Mutations in a nanobody designed against Caligidae archease

The target was archease from Caligidae, the sea lice, and the sequence used may represent one domain of the protein. The site centered on an exposed β-strand, with a partly acidic helix nearby. All structures, and all gains and losses described here, were estimated by computation and not measured.

Target sequence: MEQVHATQESDPDRSTVGYEYLDHTADVQIHSWASTLREAIEQSALGLFNYMTDLQKVESKSILVLKADGHDLESLLYNFLDECLYHFHAEEYFVASEIEIIDFDRRPKETESLSITARLIGETFDLSKHTPGTEIKAITYSAMQIHENDSFSQIFVIVDI

Starting nanobody (VHH): QVQLQESGGGLVQAGGSLRLSCAASGSTFGVLAITWYRQAPGKQREWVATMLDSGTEEYASSVEGRFTLSRDNAKNTVYLQMNSLKPEDTAVYYCNLQKRRPSYWGQGTQVTVSS

Predicted structure:
């Protein structure tokens, strides 16, 4: 009797970091994973952008720094993804192909919020260059899940389309 | 609201130096980053260098080692010291000041490097 998953990290058919899209009625569920929660959140944001355009056509020409706060991990994740979405829909219509969380404050002082500061690398979305995907209208709390193990983290987020 | 004014551009011979300034007027509360971009004729605007509010500096590989960021908080000004200039550095240089929402652009300053 061979134990195919001696640990939950031993999924031979899945990369160790990534995202995917799951069907959810008229919306879409973004499933993201990595060895750490920090990296899983980066993948969740990459999944958000990749749904709206093919990231393989996005060049590293611009930088965007984002900051988000939350009172718990779920609200922090929501607010961070909402900042990503805002900058895609407004301002310079920014789309990121690389995302790095440079500060992840999970243990703030009692009176302070949890926070993320991230550096996004990409460029302005341009219809003459980029392939339009499906517009994401909003991040939701619906069925939001954050699972964190010692060596594996995953996130489920439903977004309105 | 924030207004940005670039200055310090001009004509310089290859190997020379220029110092660009990006002066901000208005509220600078909540600034996340100040970034220099450049755009040469017929080309897309490209990233040059970024100063995060923390003071961390990042540079495009094409300018690393030659360009240096600094700031004077009393004057709300970020500087780009450009040394060992090459004809390829010829462009209009723009600064961008980013808050959480929104970001702000200057009008640009021309840098021309003759061979």
């Amino acid at each position: 009797m061979e134990q195919v998953h001696a640990t939950q990290e031993s999924d031979p058919d899945r990369s160790t970091v990534g995202y995917e899209y799951l069907d959810h009625t008229a919306d879409v569920q973004i499933h993201s994973w990595a060895s750490t929660l920090r990296e899983a959140i980066e993948q969740s944001a990459l999944g958000l952008f990749n749904y709206m355009t093919d990231l393989q056509k996005v060049e590293s020409k611009s930088i965007l720094v984002l900051k988000a706060d939350g009172h718990d991990l779920e609200s922090l994740l929501y607010n961070f993804l909402d900042e990503c979405l805002y900058h895609f829909h407004a301002e310079e219509y920014f789309v990121a192909s690389e995302i790095e969380i440079i500060d992840f404050d999970r243990r703030p002082k009692e009176t302070e919020s949890l926070s993320i500061t991230a550096r996004l690398i990409g460029e302005t979305f341009d219809l003459s260059k980029h392939t339009p995907g499906t517009e994401i209208k909003a991040i939701t709390y619906s069925a939001m899940q954050i699972h964190e193990n010692d060596s594996f983290s995953q996130i489920f987020v439903i977004v309105d389309i | 609201q924030v207004q940005l004014q670039e200055s310090g551009g001009g004509l310089v011979q290859a190997g020379g130096s220029l110092r660009l300034s990006c002066a901000a007027s208005g509220s600078t509360f909540g600034v996340l980053a100040i970034t220099w971009y450049r755009q040469a004729p017929g080309k897309q605007r490209e990233w040059v260098a970024t100063m995060l509010d923390s003071g961390t500096e990042e540079y495009a590989s094409s300018v690393e080692g030659r360009f240096t960021l600094s700031r004077d908080n009393a004057k709300n000004t970020v500087y780009l010291q450009m040394n060992s200039l090459k004809p390829e550095d010829t462009a209009v240089y723009y600064c961008n000041l980013q808050k959480r929402r929104p970001s702000y652009w200057g009008q640009g300053t021309q840098v021309t490097v003759s061979s």

Residues were numbered sequentially along each chain, without an antibody numbering scheme. In the starting model, the nanobody's framework, CDR1 and CDR2 lay against the target strand from Lys61 to Lys67. CDR3 touched that strand and also reached the target's Asp69 and the helix bearing Glu83 and Tyr86. Each variant was made from and compared with the best design so far, called the reference, which was initially the starting nanobody. Mutated positions always belong to the binder.

Variant 1. Valine in place of Gln98, in CDR3, was predicted to weaken binding greatly. The glutamine had packed against target Val65 and hydrogen-bonded to its backbone, whereas the variant could not be placed reliably on the target. Valine is shorter and has no polar side-chain atoms, so the loss of that hydrogen bond was a plausible cause.

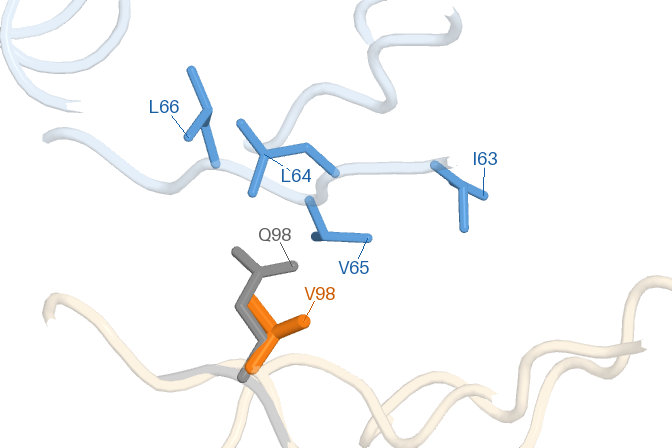
Valine in place of Gln98, overlaid on the reference pose beside target Ile63 to Leu66, with the old side chain gray, the new one orange and target residues blue. Here and below, any dashes link polar atoms that lie close in one sampled model; only those that persist from model to model count as bonds in the text.

Variant 2. Proline in place of Leu32 (CDR1), asparagine in place of Leu52 (CDR2) and lysine in place of Arg101 (CDR3) were together strongly disfavored by the calculation. Both leucines had covered target Val65, and Arg101 had formed a salt bridge with target Glu83 while resting on Tyr86. No dependable binding arrangement emerged. Hydrophobic cover and the helix contact were altered at once, so this variant alone could not separate their effects.

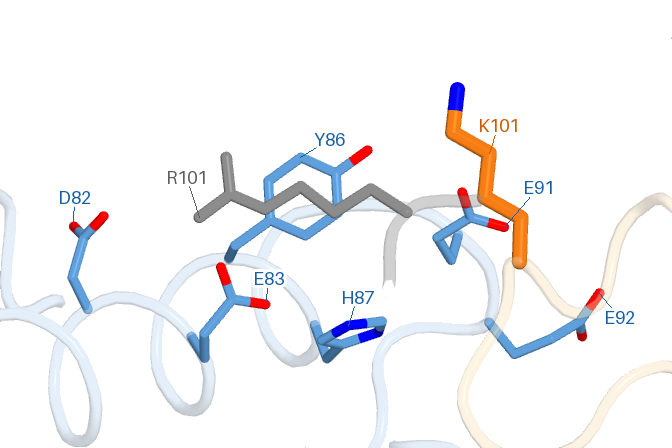
Lysine in place of Arg101, overlaid on the reference pose near target Asp82, Glu83, Tyr86 and His87.

Variant 3. Proline in place of Leu32, on its own, was predicted to weaken binding sharply. The leucine's packing against target Val65 and Lys67 gave way to an uncertain pose. Proline has less reach and restricts the backbone, and either property could have disturbed the fit of CDR1.

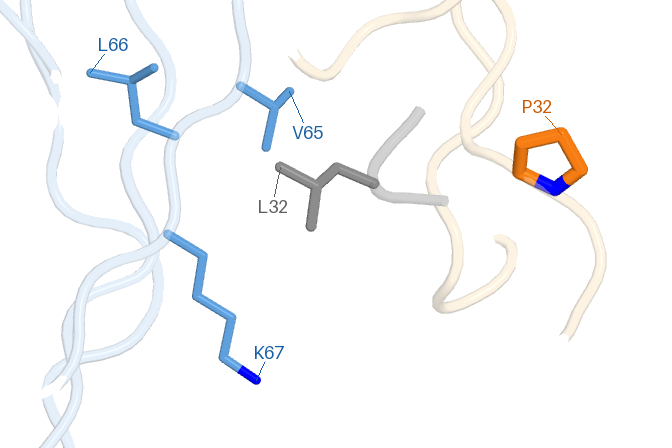
Proline in place of Leu32, overlaid on the reference pose beside target Val65, Leu66 and Lys67.

Variant 4. Three CDR3 mutations, aspartate in place of Gln98, leucine in place of Arg101 and threonine in place of Pro102, were heavily disfavored by the calculation. The complex was not modelled with confidence. Aspartate may have been unable to replace the glutamine's hydrogen bond to the target Val65 backbone, and leucine could not form a salt bridge with target Glu83. Pro102 had only grazed target Glu91.

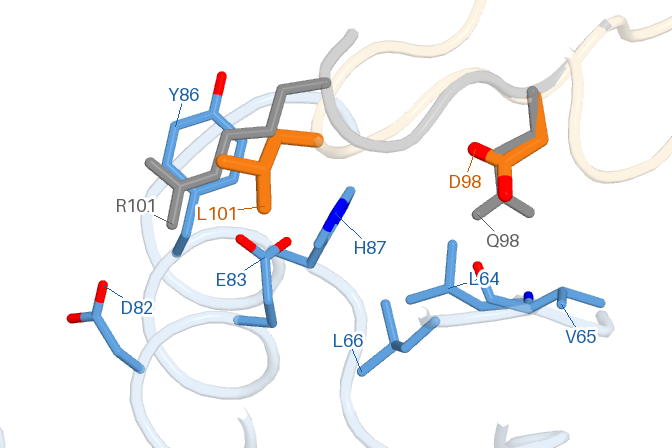
Aspartate in place of Gln98 and leucine in place of Arg101, overlaid on the reference pose near target Val65, Glu83 and Tyr86.

Variant 5. With tryptophan in place of Leu32, histidine in place of Arg100 and phenylalanine in place of Arg101, binding was predicted to weaken greatly. Arg100, in CDR3, had paired with target Asp69, hydrogen-bonded to the Lys67 backbone and packed against Glu83. The variant had no reliable pose. Exchanging both arginines for largely uncharged rings probably suited this acidic surface poorly, although the bulk of tryptophan may also have mattered.

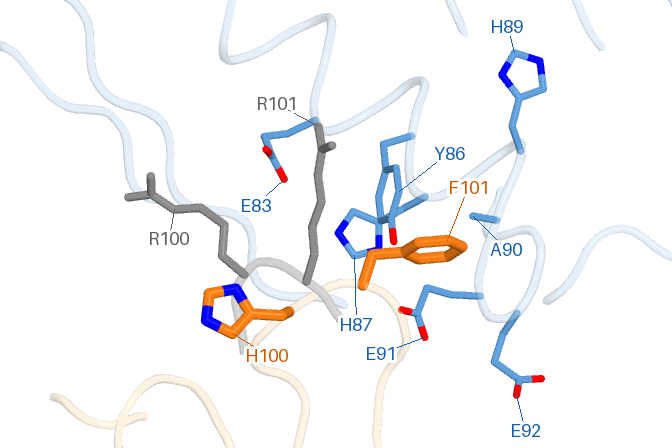
Histidine in place of Arg100 and phenylalanine in place of Arg101, overlaid on the reference pose near target Glu83, Tyr86 and His87.

Variant 6. The combination of asparagine in place of Leu32, arginine in place of Leu52 and glutamate in place of Arg100 was strongly disfavored by the calculation. Its position on the target was unresolved. Polar groups replaced both leucines over target Val65, and a negative charge took the place of the arginine beside target Asp69 and Glu83. Poorer packing and repulsion were both possible explanations.

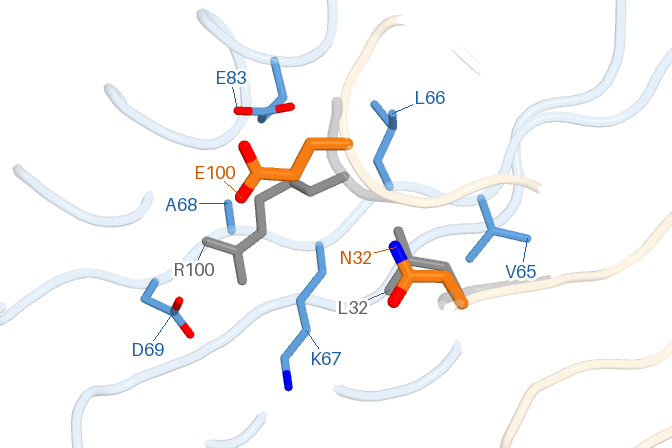
Glutamate in place of Arg100 and asparagine in place of Leu32, overlaid on the reference pose near target Val65, Lys67, Asp69 and Glu83.

Variant 7. Threonine in place of Glu57 (CDR2), with proline in place of Arg100 and aspartate in place of Ser103 (both CDR3), was predicted to weaken binding. Glu57 had made no lasting contact, and Ser103 had only brushed target Glu91. Proline could not retain the salt bridge to target Asp69, and aspartate added negative charge near Glu91, but without a trustworthy pose neither could be singled out.

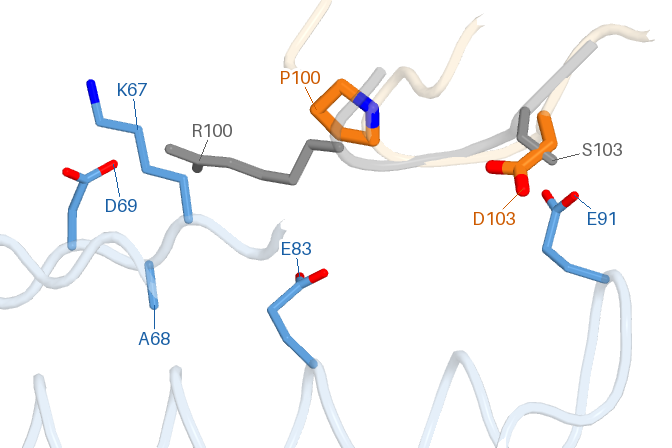
Proline in place of Arg100 and aspartate in place of Ser103, overlaid on the reference pose near target Lys67, Asp69, Glu83 and Glu91.

Variant 8. Leucine in place of Ala33 (CDR1), arginine in place of Gln98 and threonine in place of Ser103 were jointly predicted to weaken binding by a wide margin. Ala33 and Gln98 had both sat against target Val65, and no convincing complex was obtained after their replacement. Two longer side chains may have crowded the strand, and arginine may not have reproduced the glutamine's hydrogen bond.

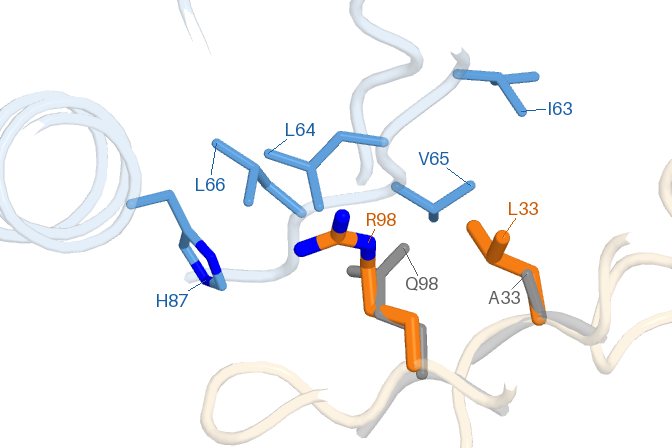
Arginine in place of Gln98 and leucine in place of Ala33, overlaid on the reference pose near target Ile63 to Leu66 and His87.

Variant 9. A variant with phenylalanine in place of both Leu32 and Ala33, and serine in place of Pro102, was strongly disfavored by the calculation. The original CDR1 pair had packed on target Val65, whereas the variant did not settle into a reliable pose. The new rings were hydrophobic but possibly too large for this space, and the contribution of the serine was unknown.

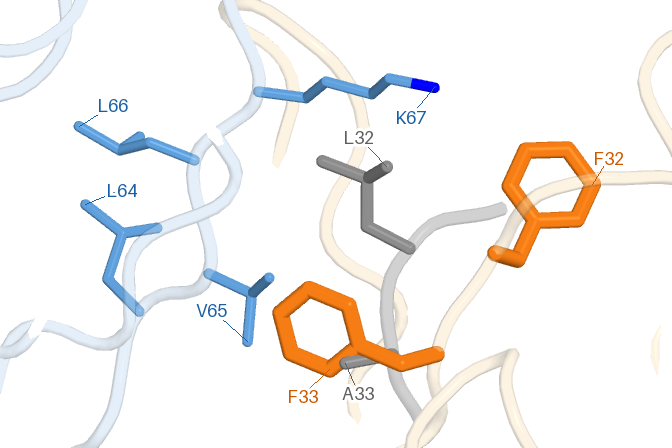
Phenylalanine in place of Leu32 and Ala33, overlaid on the reference pose beside target Leu64 to Lys67.

Variant 10. Lysine in place of Leu32, together with aspartate in place of Thr50 and lysine in place of Glu58 in CDR2, was disfavored by the calculation. Thr50 had packed against target Ile63, and Glu58 had formed a salt bridge with target Arg119. The variant's pose was uncertain. An acid beside Ile63, and lysines near the target's positively charged Lys67 and Arg119, could each have been unfavorable.

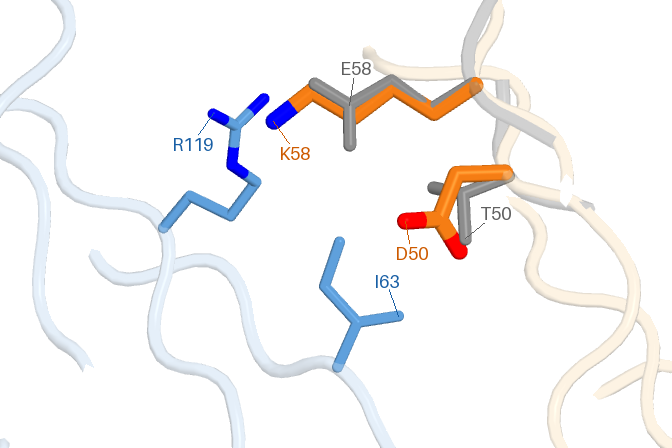
Lysine in place of Glu58 and aspartate in place of Thr50, overlaid on the reference pose near target Ile63 and Arg119.

Variant 11. Serine in place of Leu32 was predicted to weaken binding greatly. The contacts with target Val65 and Lys67 could no longer be established with confidence. Since serine lacks proline's backbone constraint, the two single mutations together suggested that the leucine's hydrophobic side chain itself was important.

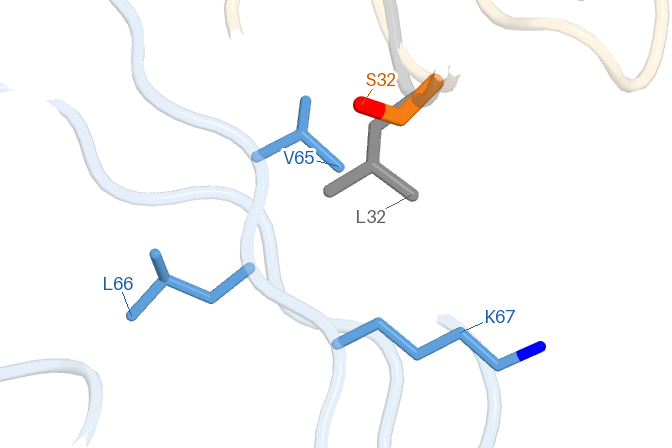
Serine in place of Leu32, overlaid on the reference pose beside target Val65, Leu66 and Lys67.

Variant 12. Lysine in place of Arg101, made alone, was strongly disfavored by the calculation. The arginine had engaged target Glu83 and Tyr86, and the lysine variant yielded no dependable pose despite keeping the charge. The flat guanidinium group, which can donate several hydrogen bonds and lie against an aromatic ring, was probably needed. The starting nanobody therefore remained the reference.

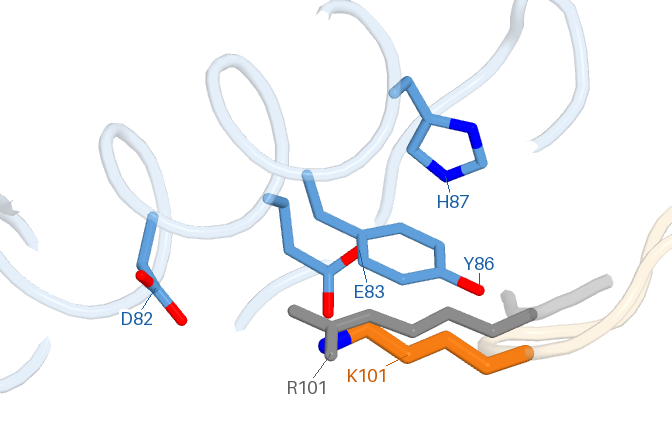
Lysine in place of Arg101, near target Asp82, Glu83, Tyr86 and His87.

Variant 13. Valine in place of Thr28, in CDR1, was predicted to strengthen binding. Neither residue contacted the target consistently, so direct contacts did not explain the gain. Exchanging a hydroxyl for a methyl group may have influenced the loop's conformation. This variant became the reference.

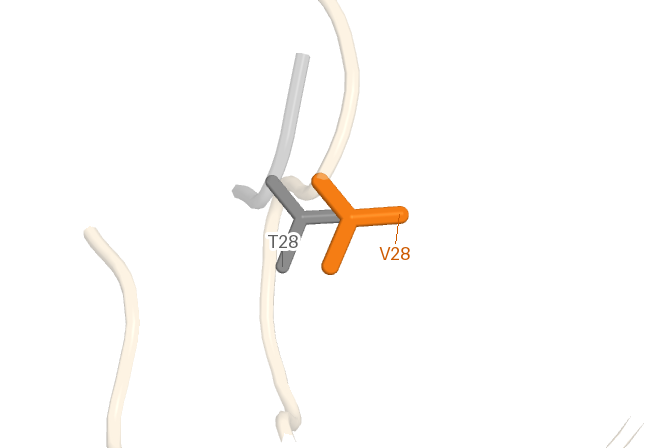
Valine in place of Thr28, with no target residue close enough to be drawn.

Variant 14. Aspartate in place of Ser54, in CDR2, was predicted to weaken binding. The position made no persistent contact before or after. However, two contacts present in the new reference disappeared: binder Leu32 no longer packed on target Leu66, and binder Arg100 lost a backbone hydrogen bond with target His87. The effect thus appeared indirect, and the mutation was not kept.

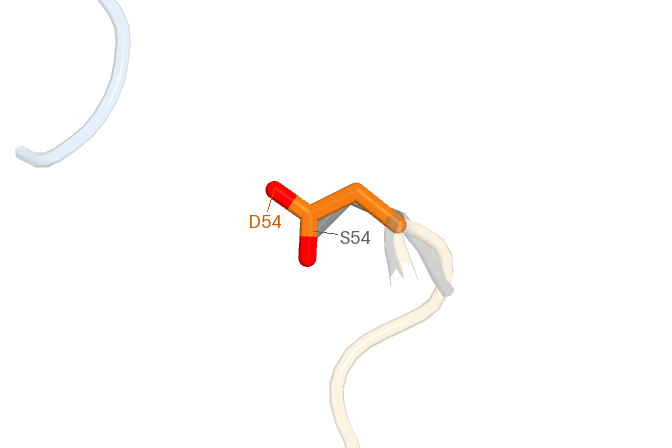
Aspartate in place of Ser54, with no target residue close enough to be drawn.

Variant 15. Methionine in place of Leu52, phenylalanine in place of Gln98 and isoleucine in place of Arg101 were together heavily disfavored by the calculation. In the reference, Leu52 and Gln98 met target Val65, and Arg101 bridged to both Asp82 and Glu83 of the target. No reliable complex was found. Methionine was a fairly conservative change, but the other two side chains could supply neither the hydrogen bond to the strand nor the salt bridges.

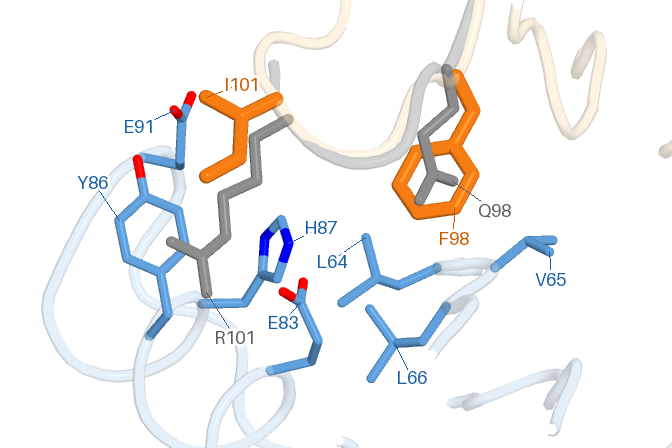
Phenylalanine in place of Gln98 and isoleucine in place of Arg101, overlaid on the reference pose near target Val65, Glu83 and Tyr86.

Variant 16. Restoring threonine in place of Val28, with methionine in place of Ile34 (CDR1) and serine in place of Arg100, was predicted to weaken binding. Positions 28 and 34 stayed out of steady contact. Serine kept the backbone hydrogen bond with target His87 but lost the arginine's interactions with Lys67, Asp69 and Glu83. In the binder framework, Tyr37 and Trp47 lost their hydrogen bonds to the backbone of target Ile63 and Lys61, respectively. New contacts, including a hydrogen bond from binder Ser103 to target Glu91, apparently did not compensate. The reversion at position 28 may also have contributed.

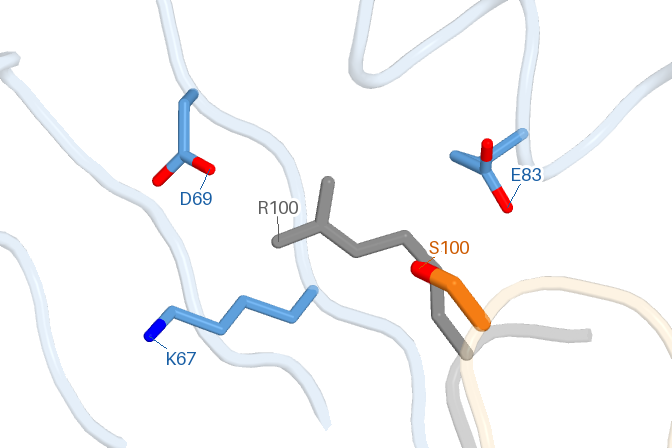
Serine in place of Arg100, near target Lys67, Asp69 and Glu83.

Variant 17. Glutamine in place of Leu32, arginine in place of Glu58 and isoleucine in place of Pro102 were predicted, as a set, to weaken binding greatly. Leu32 had spanned target Val65 to Lys67, and Glu58 had paired with target Arg119. The variant could not be positioned confidently, consistent with reduced hydrophobic packing and with repulsion between two arginines, though neither was isolated.

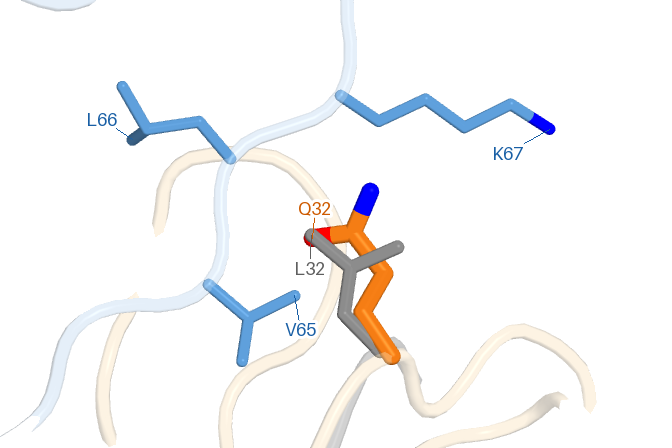
Glutamine in place of Leu32, overlaid on the reference pose beside target Val65, Leu66 and Lys67.

Variant 18. Phenylalanine in place of Glu58, with glutamine in place of Lys99 and glycine in place of Pro102 in CDR3, was strongly favored by the calculation. Phe58 gave up the salt bridge but still packed on target Arg119 and also reached target Ile102, while binder Trp47 gained contact with target Ile121. Position 99 remained out of steady contact, and Gly102, like the proline, only grazed target Glu91. Binder Arg100 lost its hydrogen bond to target Lys67 and its packing on Glu83, and binder Leu32 left target Leu66. A broader hydrophobic contact could explain the gain, but the CDR3 mutations might have contributed by changing loop flexibility or charge. All three were carried forward.

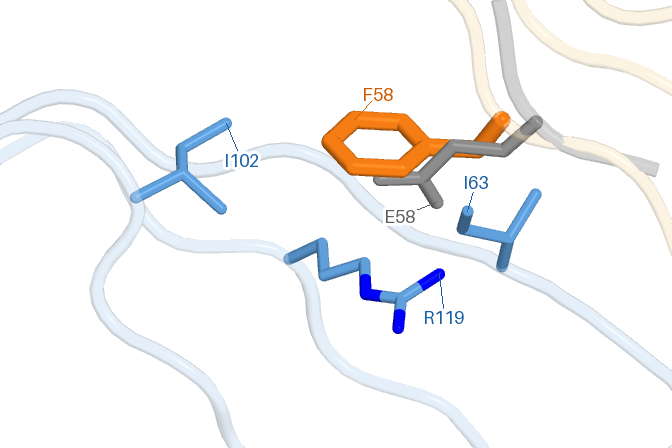
Phenylalanine in place of Glu58, near target Ile63, Ile102 and Arg119.

Variant 18 was the best design overall, differing from the start by Val28, Phe58, Gln99 and Gly102. It was predicted to bind far more strongly than the starting nanobody, although its interface was modelled with only moderate confidence.

Final nanobody: QVQLQESGGGLVQAGGSLRLSCAASGSVFGVLAITWYRQAPGKQREWVATMLDSGTEFYASSVEGRFTLSRDNAKNTVYLQMNSLKPEDTAVYYCNLQQRRGSYWGQGTQVTVSS

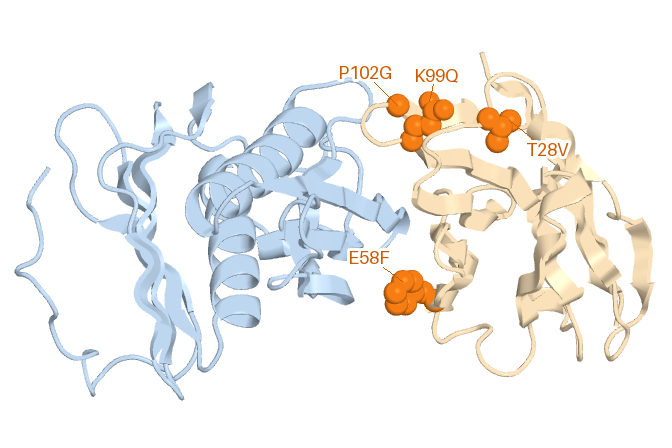
The whole final complex, with the target pale blue, the binder pale orange and the side chains that differ from the start shown as orange spheres.

Against this target, the predictions favored a binder that combined hydrophobic packing with hydrogen bonds to the exposed strand backbone. Binder Leu32, Ala33 and Leu52 covered target Val65, while Thr35 met Ile63. Binder Trp47, Tyr37 and Gln98 bonded to the backbone of target Lys61, Ile63 and Val65, respectively. At the acidic patch, the predictions favored arginines, with binder Arg100 facing target Asp69 and binder Arg101 facing Asp82, Glu83 and Tyr86. The best design also had an aromatic residue at position 58, against target Ile102 and Arg119, and valine at position 28, away from the interface.

The clearest mutations to avoid, each disfavored on its own, were proline or serine at binder position 32, valine at 98, lysine at 101 and aspartate at 54. Bulky residues at 32 and 33, positive charge at 58 and replacement of Arg100 were disfavored only in combinations, so the predictions argued against them less firmly.